Mutating a nanobody against an HxlR family regulator

Our target is a transcriptional regulator of the HxlR family from Streptomyces, or possibly one domain of it: MAKGSTMTRGRARDTEVCGVTAAIAVIDGKWKTALLWLLESGPHRPAELRRRLPGLSEKVLTQALREMAEDGLVHREVYDVLPLKTEYSLTDVGRELSELLGPVSDWGHRRLERLSGDRVAP

Our starting binder is a nanobody of 117 residues: QVQLVESGGGLVQSGDSLRLSCTASGRISNFFFVGWYRQAPGKRRELVADILKGAEPYYADSVKGRFTISRDNTKDTVYLQMNSLKPEDTAVYYCNAQRGPFGPDYWGKGTQVTVSS

A model of the two together, with the target as the first chain:
């Protein structure tokens, strides 16, 4: 019946009971939220993503994109041209998640302001 | 609360150049993203060029080699130099600045660029 794919992913994150934990698990790590944000503007080639995110190595990018594709957030398109052209774009599911991150970002920015002490310049 | 005001649009001939300016009412030098979008009638708004904090300027394929984005942090102004304009570049051009990924962001009201053949 089951092919085991969903259990393996759930095993790594152990998130099957809580929806919030499950959502966080698909964007964990340093780069996935930034990649979602970049892809909101349209398809990108891997080299473009690296240029736009200094410090992101090819190996780390490749792994992050693979995981995001496995989680259904991005679509990888390969074009039949020379040289080979590969682009990543958001799926409908990925775009839905990306939109939900706006309010989360608002909350996070308010927190960062409190921690920096920005409330005070008498 | 940053206000963005675009200027420099107009009607030009194919092959001409234009320089757009976007002036912010507040400090945008440390924003994560500053950039230009455009929207032609009946089409989705599309990214044209941007500068992410710490990164080299980025350009959409359709404008690469012809357009140059730059910024002057002392004036809180972002520029878009548009060379070798084509009728396909006709659109309303919008300036956008974002404090971080997923906002908060600020938009100008846009400036019309029309390129006749």
């Amino acid at each position: 019946m089951a092919k085991g794919s969903t259990m393996t992913r759930g095993r790594a994150r152990d998130t099957e009971v809580c929806g919030v934990t499950a959502a966080i698990a698909v964007i964990d790590g340093k780069w996935k939220t930034a990649l979602l944000w970049l892809l909101e503007s349209g398809p990108h080639r891997p080299a473009e993503l690296r240029r736009r995110l200094p410090g992101l190595s090819e190996k780390v990018l490749t792994q992050a994109l693979r995981e995001m594709a496995e989680d259904g957030l991005v679509h990888r398109e390969v074009y039949d041209v020379l040289p080979l052209k590969t682009e990543y774009s958001l799926t409908d599911v990925g775009r839905e998640l990306s939109e939900l991150l706006g309010p989360v970002s608002d909350w996070g920015h308010r927190r960062l302001e409190r921690l920096s002490g920005d409330r005070v310049a008498p | 609360q940053v206000q963005l005001v675009e200027s420099g649009g107009g009607l030009v001939q194919s092959g001409d150049s234009l320089r757009l300016s976007c002036t912010a009412s507040g400090r945008i030098s440390n924003f994560f993203f500053v950039g230009w979008y455009r929207q032609a009638p009946g089409k989705r708004r599309e990214l044209v060029a941007d500068i992410l904090k710490g990164a080299e300027p980025y350009y959409a394929d359709s404008v690469k080699g012809r357009f140059t984005i730059s910024r002057d942090n002392t004036k809180d102004t972002v520029y878009l130099q548009m060379n070798s304009l084509k009728p396909e570049d006709t659109a309303v051009y919008y300036c956008n600045a974002q404090r971080g990924p997923f906002g908060p962001d600020y938009w100008g009201k846009g400036t019309q660029v029309t390129v006749s053949s």

The site is largely helical. The target's W37 lies against binder residues F32 and F33 from CDR1, L52 from CDR2, and Q98, P101 and F102 from CDR3. CDR2 also gathers around the target's R52, while CDR3 reaches the helix carrying the target's S105 and H109. Numbering runs sequentially along each chain, with no antibody scheme. All the structures and binding outcomes here are a model's predictions, not measurements.

We begin with L52->E/Y58->K in CDR2, and this mutant is predicted to bind far worse than the start. The leucine lay against the target's W37 and R52, the tyrosine against its H44 and R52, and now the model cannot place the binder reliably. Lost packing could be responsible, as could a lysine near an arginine, but we cannot separate the two mutations.

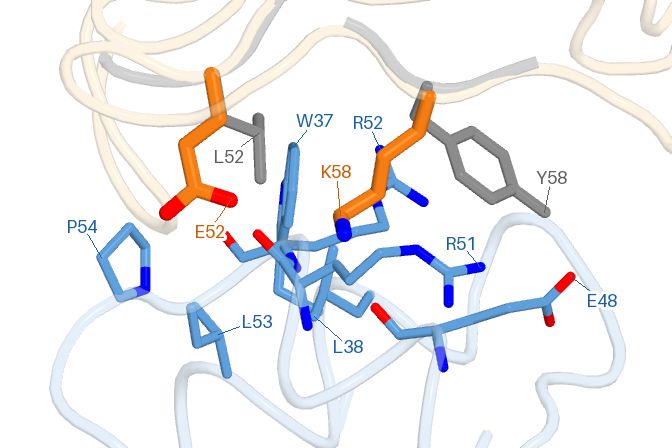
L52->E/Y58->K is laid onto the earlier pose near target W37, E48 and R52, with old side chains gray, new ones orange and target residues blue. Dashes in these pictures mark polar contacts in a single prediction; the text goes by what most predictions agree on, which may be fewer bonds.

F102->T, in CDR3, underperforms the starting design by a wide margin in silico. The phenylalanine ring nestled among the target's T33, L36, W37, E40, S98 and L101. With threonine no dependable complex emerges, probably because such a small, polar side chain cannot fill that pocket.

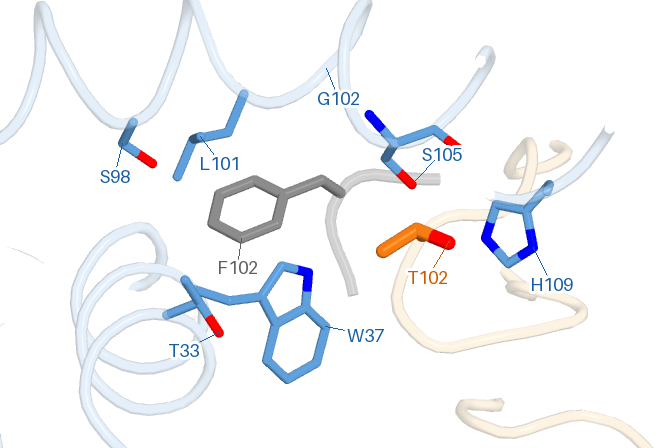
F102->T is overlaid on the earlier pose, beside target T33, W37, S98 and L101.

In CDR1, F32->L is expected to give a much weaker binder. The ring rested on the target's W37, and without it the binding geometry is uncertain. Leucine is hydrophobic too, so aromatic shape may be what matters here.

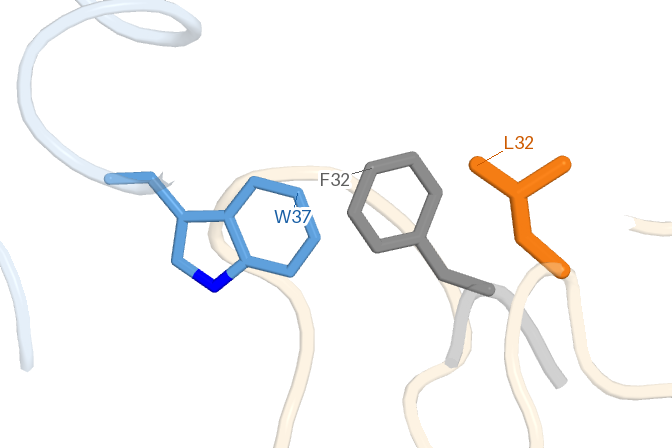
F32->L is shown beside target W37.

With D50->S, in CDR2, the modelled interaction gets far weaker. The aspartate formed a salt bridge with the target's R52, which a neutral serine cannot do, and the mutant finds no convincing position. That charge pair likely helps anchor the loop.

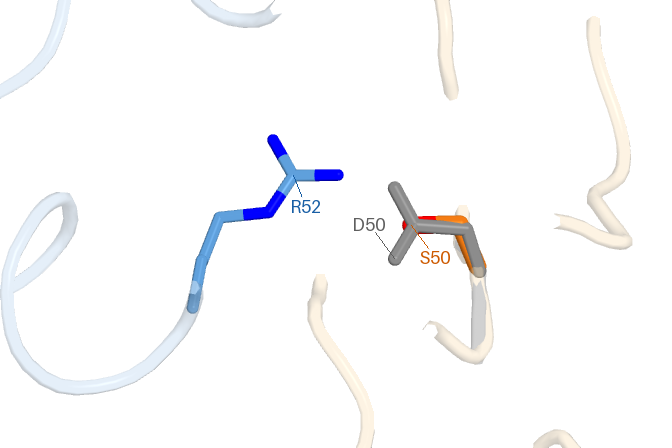
D50->S is placed on the earlier pose next to target R52.

A55->L/D105->S is predicted to bind better, and becomes the best design so far. In CDR2, leucine touches the target's R52 and P54 just as alanine did, perhaps covering them more fully. Binder position 105, in CDR3, has no lasting target contact before or after. The leucine offers the easier explanation, but neither mutation is tested alone, and both are carried forward.

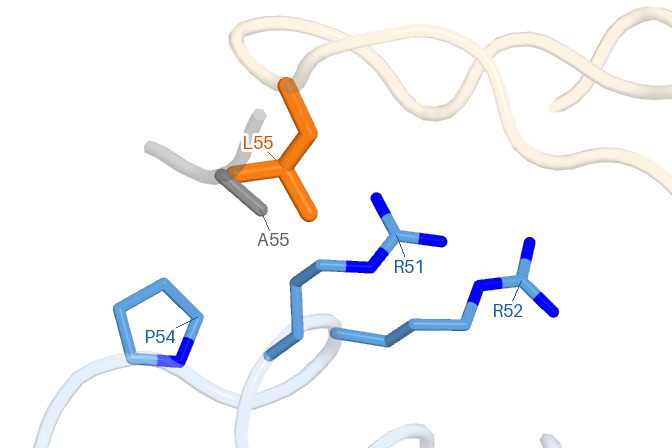
A55->L is shown with target R51, R52 and P54.

On that background, the CDR2 pair D50->Y/P57->L is far inferior by the score. It removes the salt bridge to the target's R52, along with a proline that had no stable contact, and leaves no trustworthy complex. This agrees with the serine result at position 50, though the proline change may contribute.

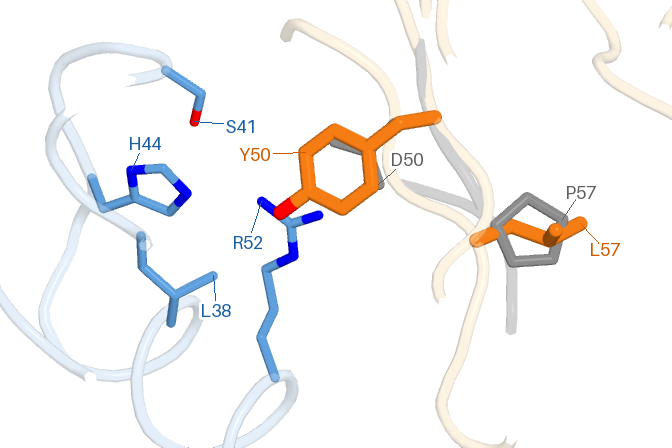
D50->Y/P57->L is overlaid on the earlier pose with target L38, S41, H44 and R52.

P57->R, on its own, is expected to be a much weaker binder than the best design so far. The model cannot settle on a placement, and since the proline had no steady partner on the target, contacts don't explain why. Its rigid ring may help shape CDR2.

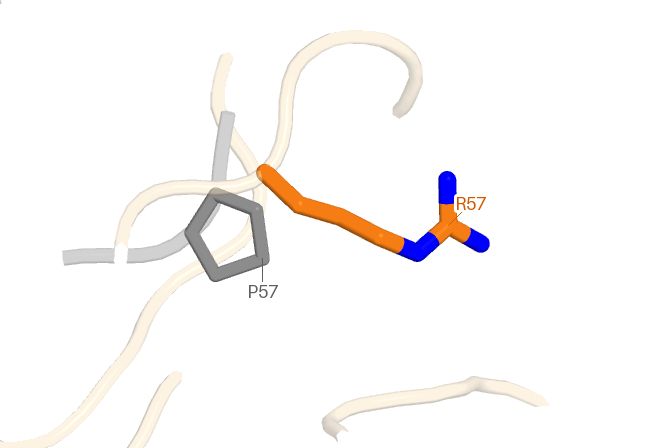
P57->R is shown with no target residue near enough to draw.

Back in CDR1, F33->Y underperforms heavily in silico. The phenylalanine leaned on the target's W37, and adding just a hydroxyl leaves the docking unresolved. Perhaps there is no room for that group at the tip of a rigid ring.

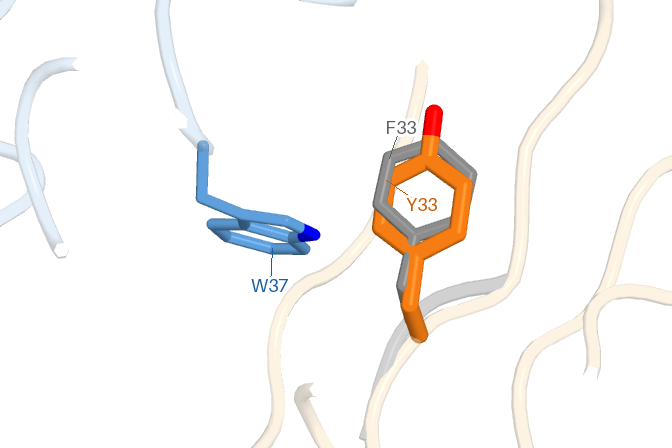
F33->Y is laid onto the earlier pose beside target W37.

F32->W/F102->W makes the modelled interaction far weaker. Both new rings still touch the target's W37. The binder's W102 also keeps target T33, S98 and L101, adds packing on S105, and makes hydrogen bonds with T33, S105 and H109, each involving backbone atoms. Elsewhere, however, the binder's Y58 leaves the target's E48, and framework D61 loses a salt bridge to the target's R45, while also escaping the like charge of E48. The bulkier rings may shift the whole binder, so local gains need not add up to a better interface.

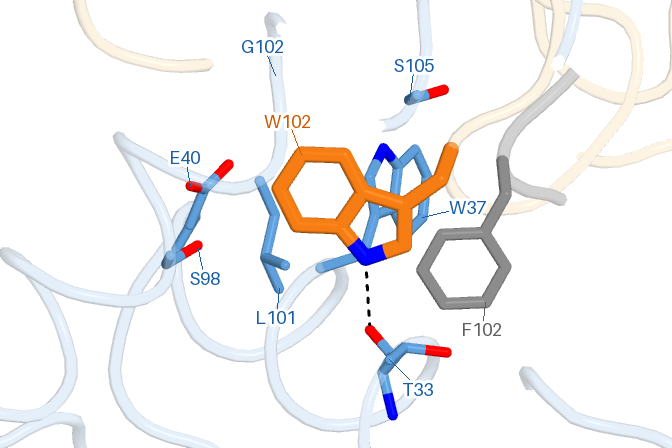
F102->W is shown near target T33, W37 and S105, with the old binder laid onto the new pose.

F33->R outperforms the best design so far in silico, and is carried forward. Arginine lies against the target's W37, as phenylalanine did, and the gain comes even though framework K64 now approaches the like-charged R51 of the target. A positive side chain on tryptophan suggests a cation-pi interaction, and arginine's flexibility may let it fit where tyrosine could not.

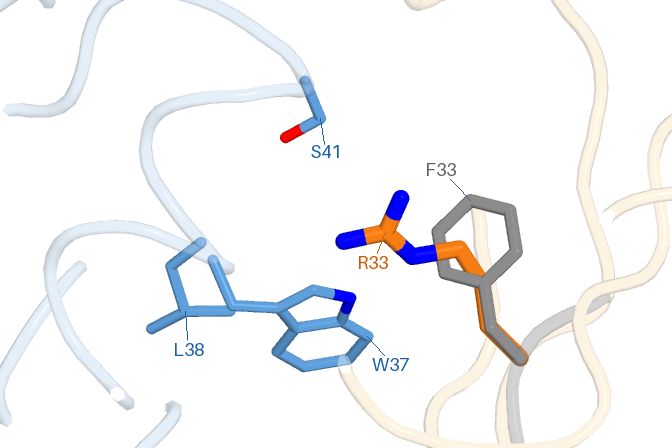
F33->R is shown with target W37, L38 and S41.

From there, L52->W/F102->Y is predicted to bind far worse. The leucine touched the target's W37 and R52, and the phenylalanine occupied the pocket by its T33 and L101. With both enlarged, no reliable arrangement appears. Crowding is plausible, though this mutant cannot tell us at which position.

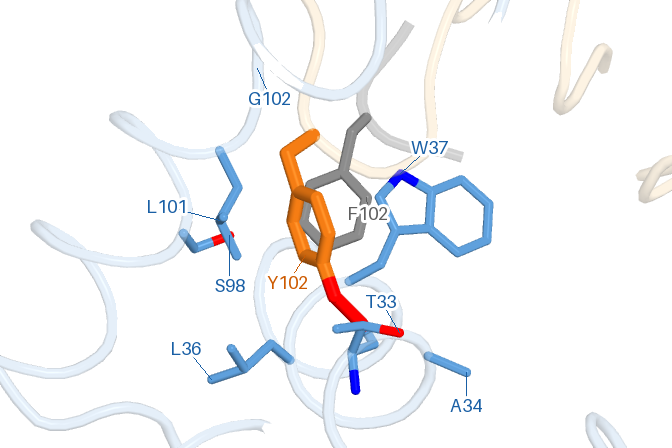
F102->Y is shown among target T33, L36, W37, S98 and L101.

By the score, L52->P is greatly inferior. The leucine that spanned the target's W37 and R52 is gone, and the binder's placement becomes doubtful. Proline has less reach and may also distort the CDR2 backbone.

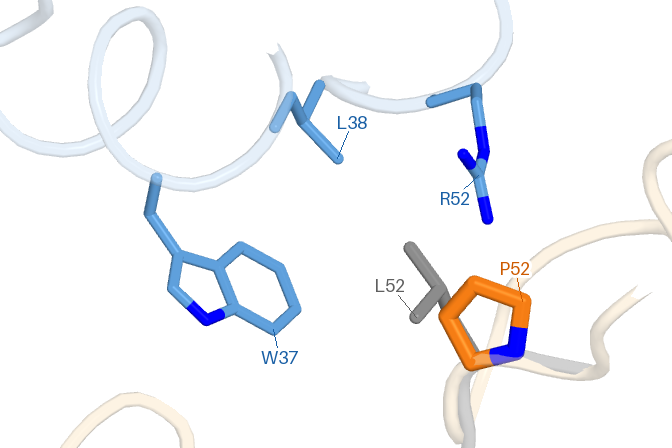
L52->P is overlaid on the earlier pose near target W37, L38 and R52.

F32->Y/Q98->D leaves predicted binding about the same, and is not kept. Tyrosine preserves the packing on the target's W37, consistent with a preference for an aromatic ring at position 32. In CDR3, glutamine both touched W37 and hydrogen bonded to it, whereas aspartate only grazes it. Either that bond matters little or the two mutations offset each other.

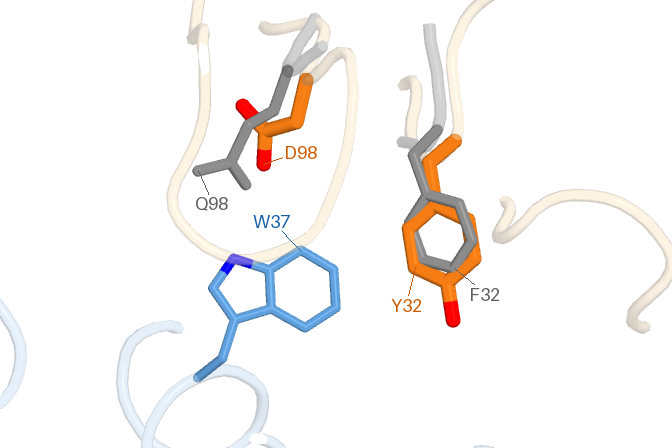
F32->Y/Q98->D is shown around target W37.

R33->N/P101->T is expected to be a weaker binder. Both positions still contact the target's W37, and threonine keeps proline's backbone hydrogen bond to the target's S105, so the contacts don't account for the drop. The loss of arginine's charge or of proline's stiffness might.

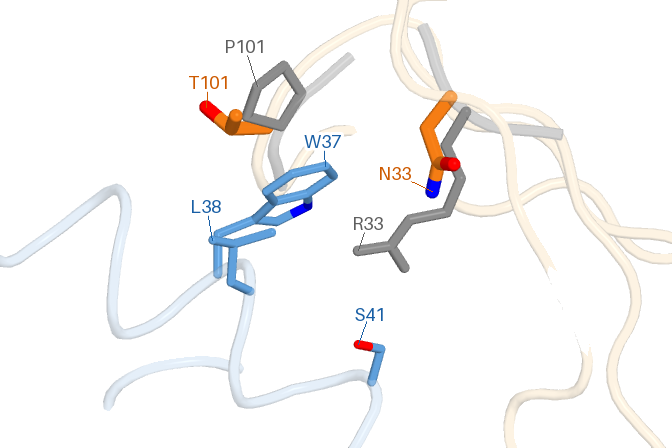
R33->N/P101->T is shown with target W37, L38 and S41.

With G100->Y, in CDR3, the modelled interaction gets stronger, giving a new best design so far. Glycine hardly reached the target's W37. Tyrosine lies along the target's S105 and H109 and hydrogen bonds to its D106. The benefit probably comes from covering more of that helix with a side chain that offers both a broad face and a polar tip.

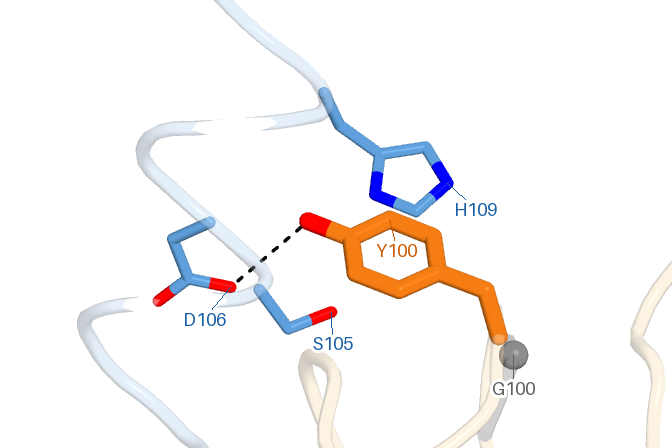
G100->Y is shown beside target S105, D106 and H109.

Built on that design, Y58->F/F102->Y is roughly level by the score, and is not adopted. Phenylalanine at 58 retains the target's H44, E48 and R52. Tyrosine at 102 gives up the target's L36 and E40, but gains S105 and hydrogen bonds to the backbone of T33 and W37. Since it is tolerated here, L52->W becomes the likelier culprit in the earlier pair, although the backgrounds differ.

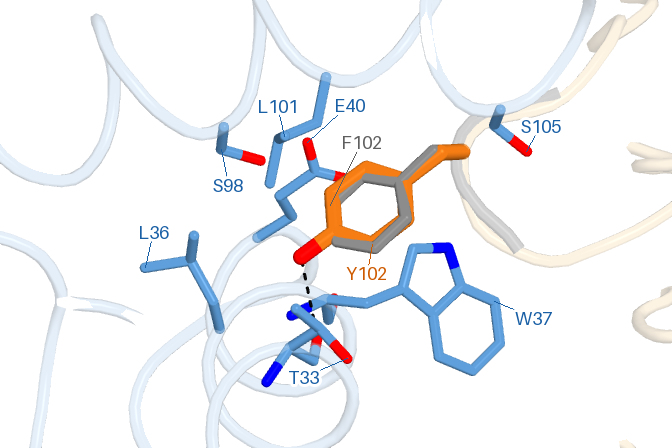
F102->Y is shown with target T33, L36, W37, E40 and S105.

Y58->N is predicted to bind about as well as the best design so far, which stays in place. Tyrosine touched the target's H44, E48 and R52, while asparagine reaches only R52. The ring's extra contacts apparently contribute little in this background.

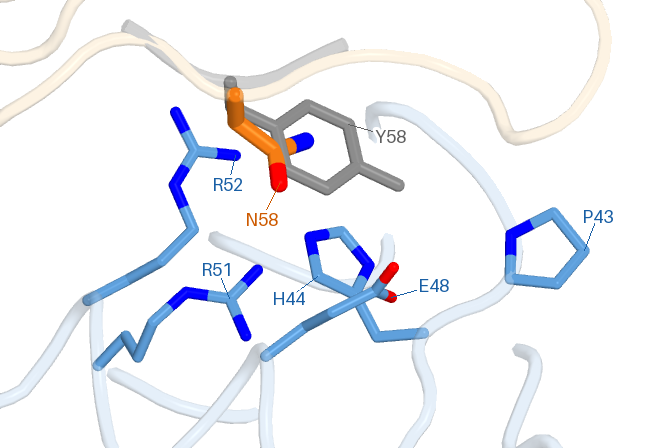
Y58->N is shown near target H44, E48 and R52.

L52->G underperforms sharply in silico. Glycine keeps neither of leucine's contacts with the target's W37 and R52. The binder's L55 also leaves target R52 and P54 for W37, and the binder's R33 ends up near the positive charge of R52. It looks as though the interface rearranges around the gap.

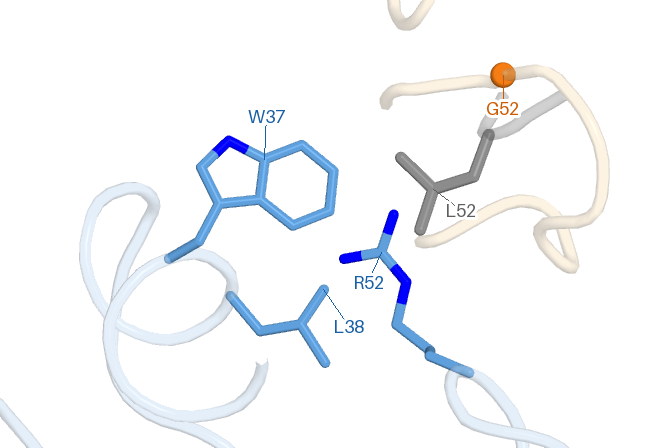
L52->G is shown with target W37, L38 and R52.

The best design overall therefore carries F33->R/A55->L/G100->Y/D105->S. Its interface is modelled with confidence, and it is predicted to bind far better than the start.

Here is its sequence: QVQLVESGGGLVQSGDSLRLSCTASGRISNFFRVGWYRQAPGKRRELVADILKGLEPYYADSVKGRFTISRDNTKDTVYLQMNSLKPEDTAVYYCNAQRYPFGPSYWGKGTQVTVSS

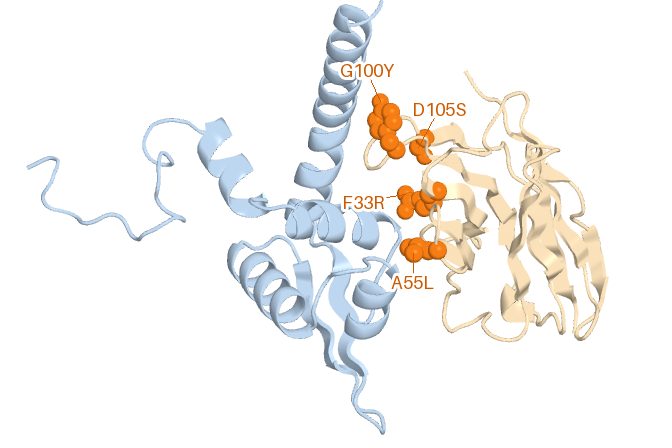
The whole final complex shows the target in pale blue, the binder in pale orange, and side chains that differ from the start as orange spheres.

So what does this target want from a binder? The predictions favor enclosing its W37, with phenylalanine or perhaps tyrosine at binder position 32, arginine at 33 and leucine at 52. For the target's R52, they favor a salt bridge from aspartate at 50, with L52 alongside and possibly help from leucine at 55. In CDR3, they favor phenylalanine at 102, with tyrosine apparently tolerated, and tyrosine at 100 to reach the target's S105, D106 and H109. Binder position 58 looks forgiving, and 98 may be too.

The predictions argue against removing the charge at 50, replacing the leucine at 52 or the proline at 57, and placing leucine at 32, tyrosine at 33 or threonine at 102. They also disfavor tryptophans at 32 and 102 together, which suggests that around the target's W37 a close fit counts for more than bulk.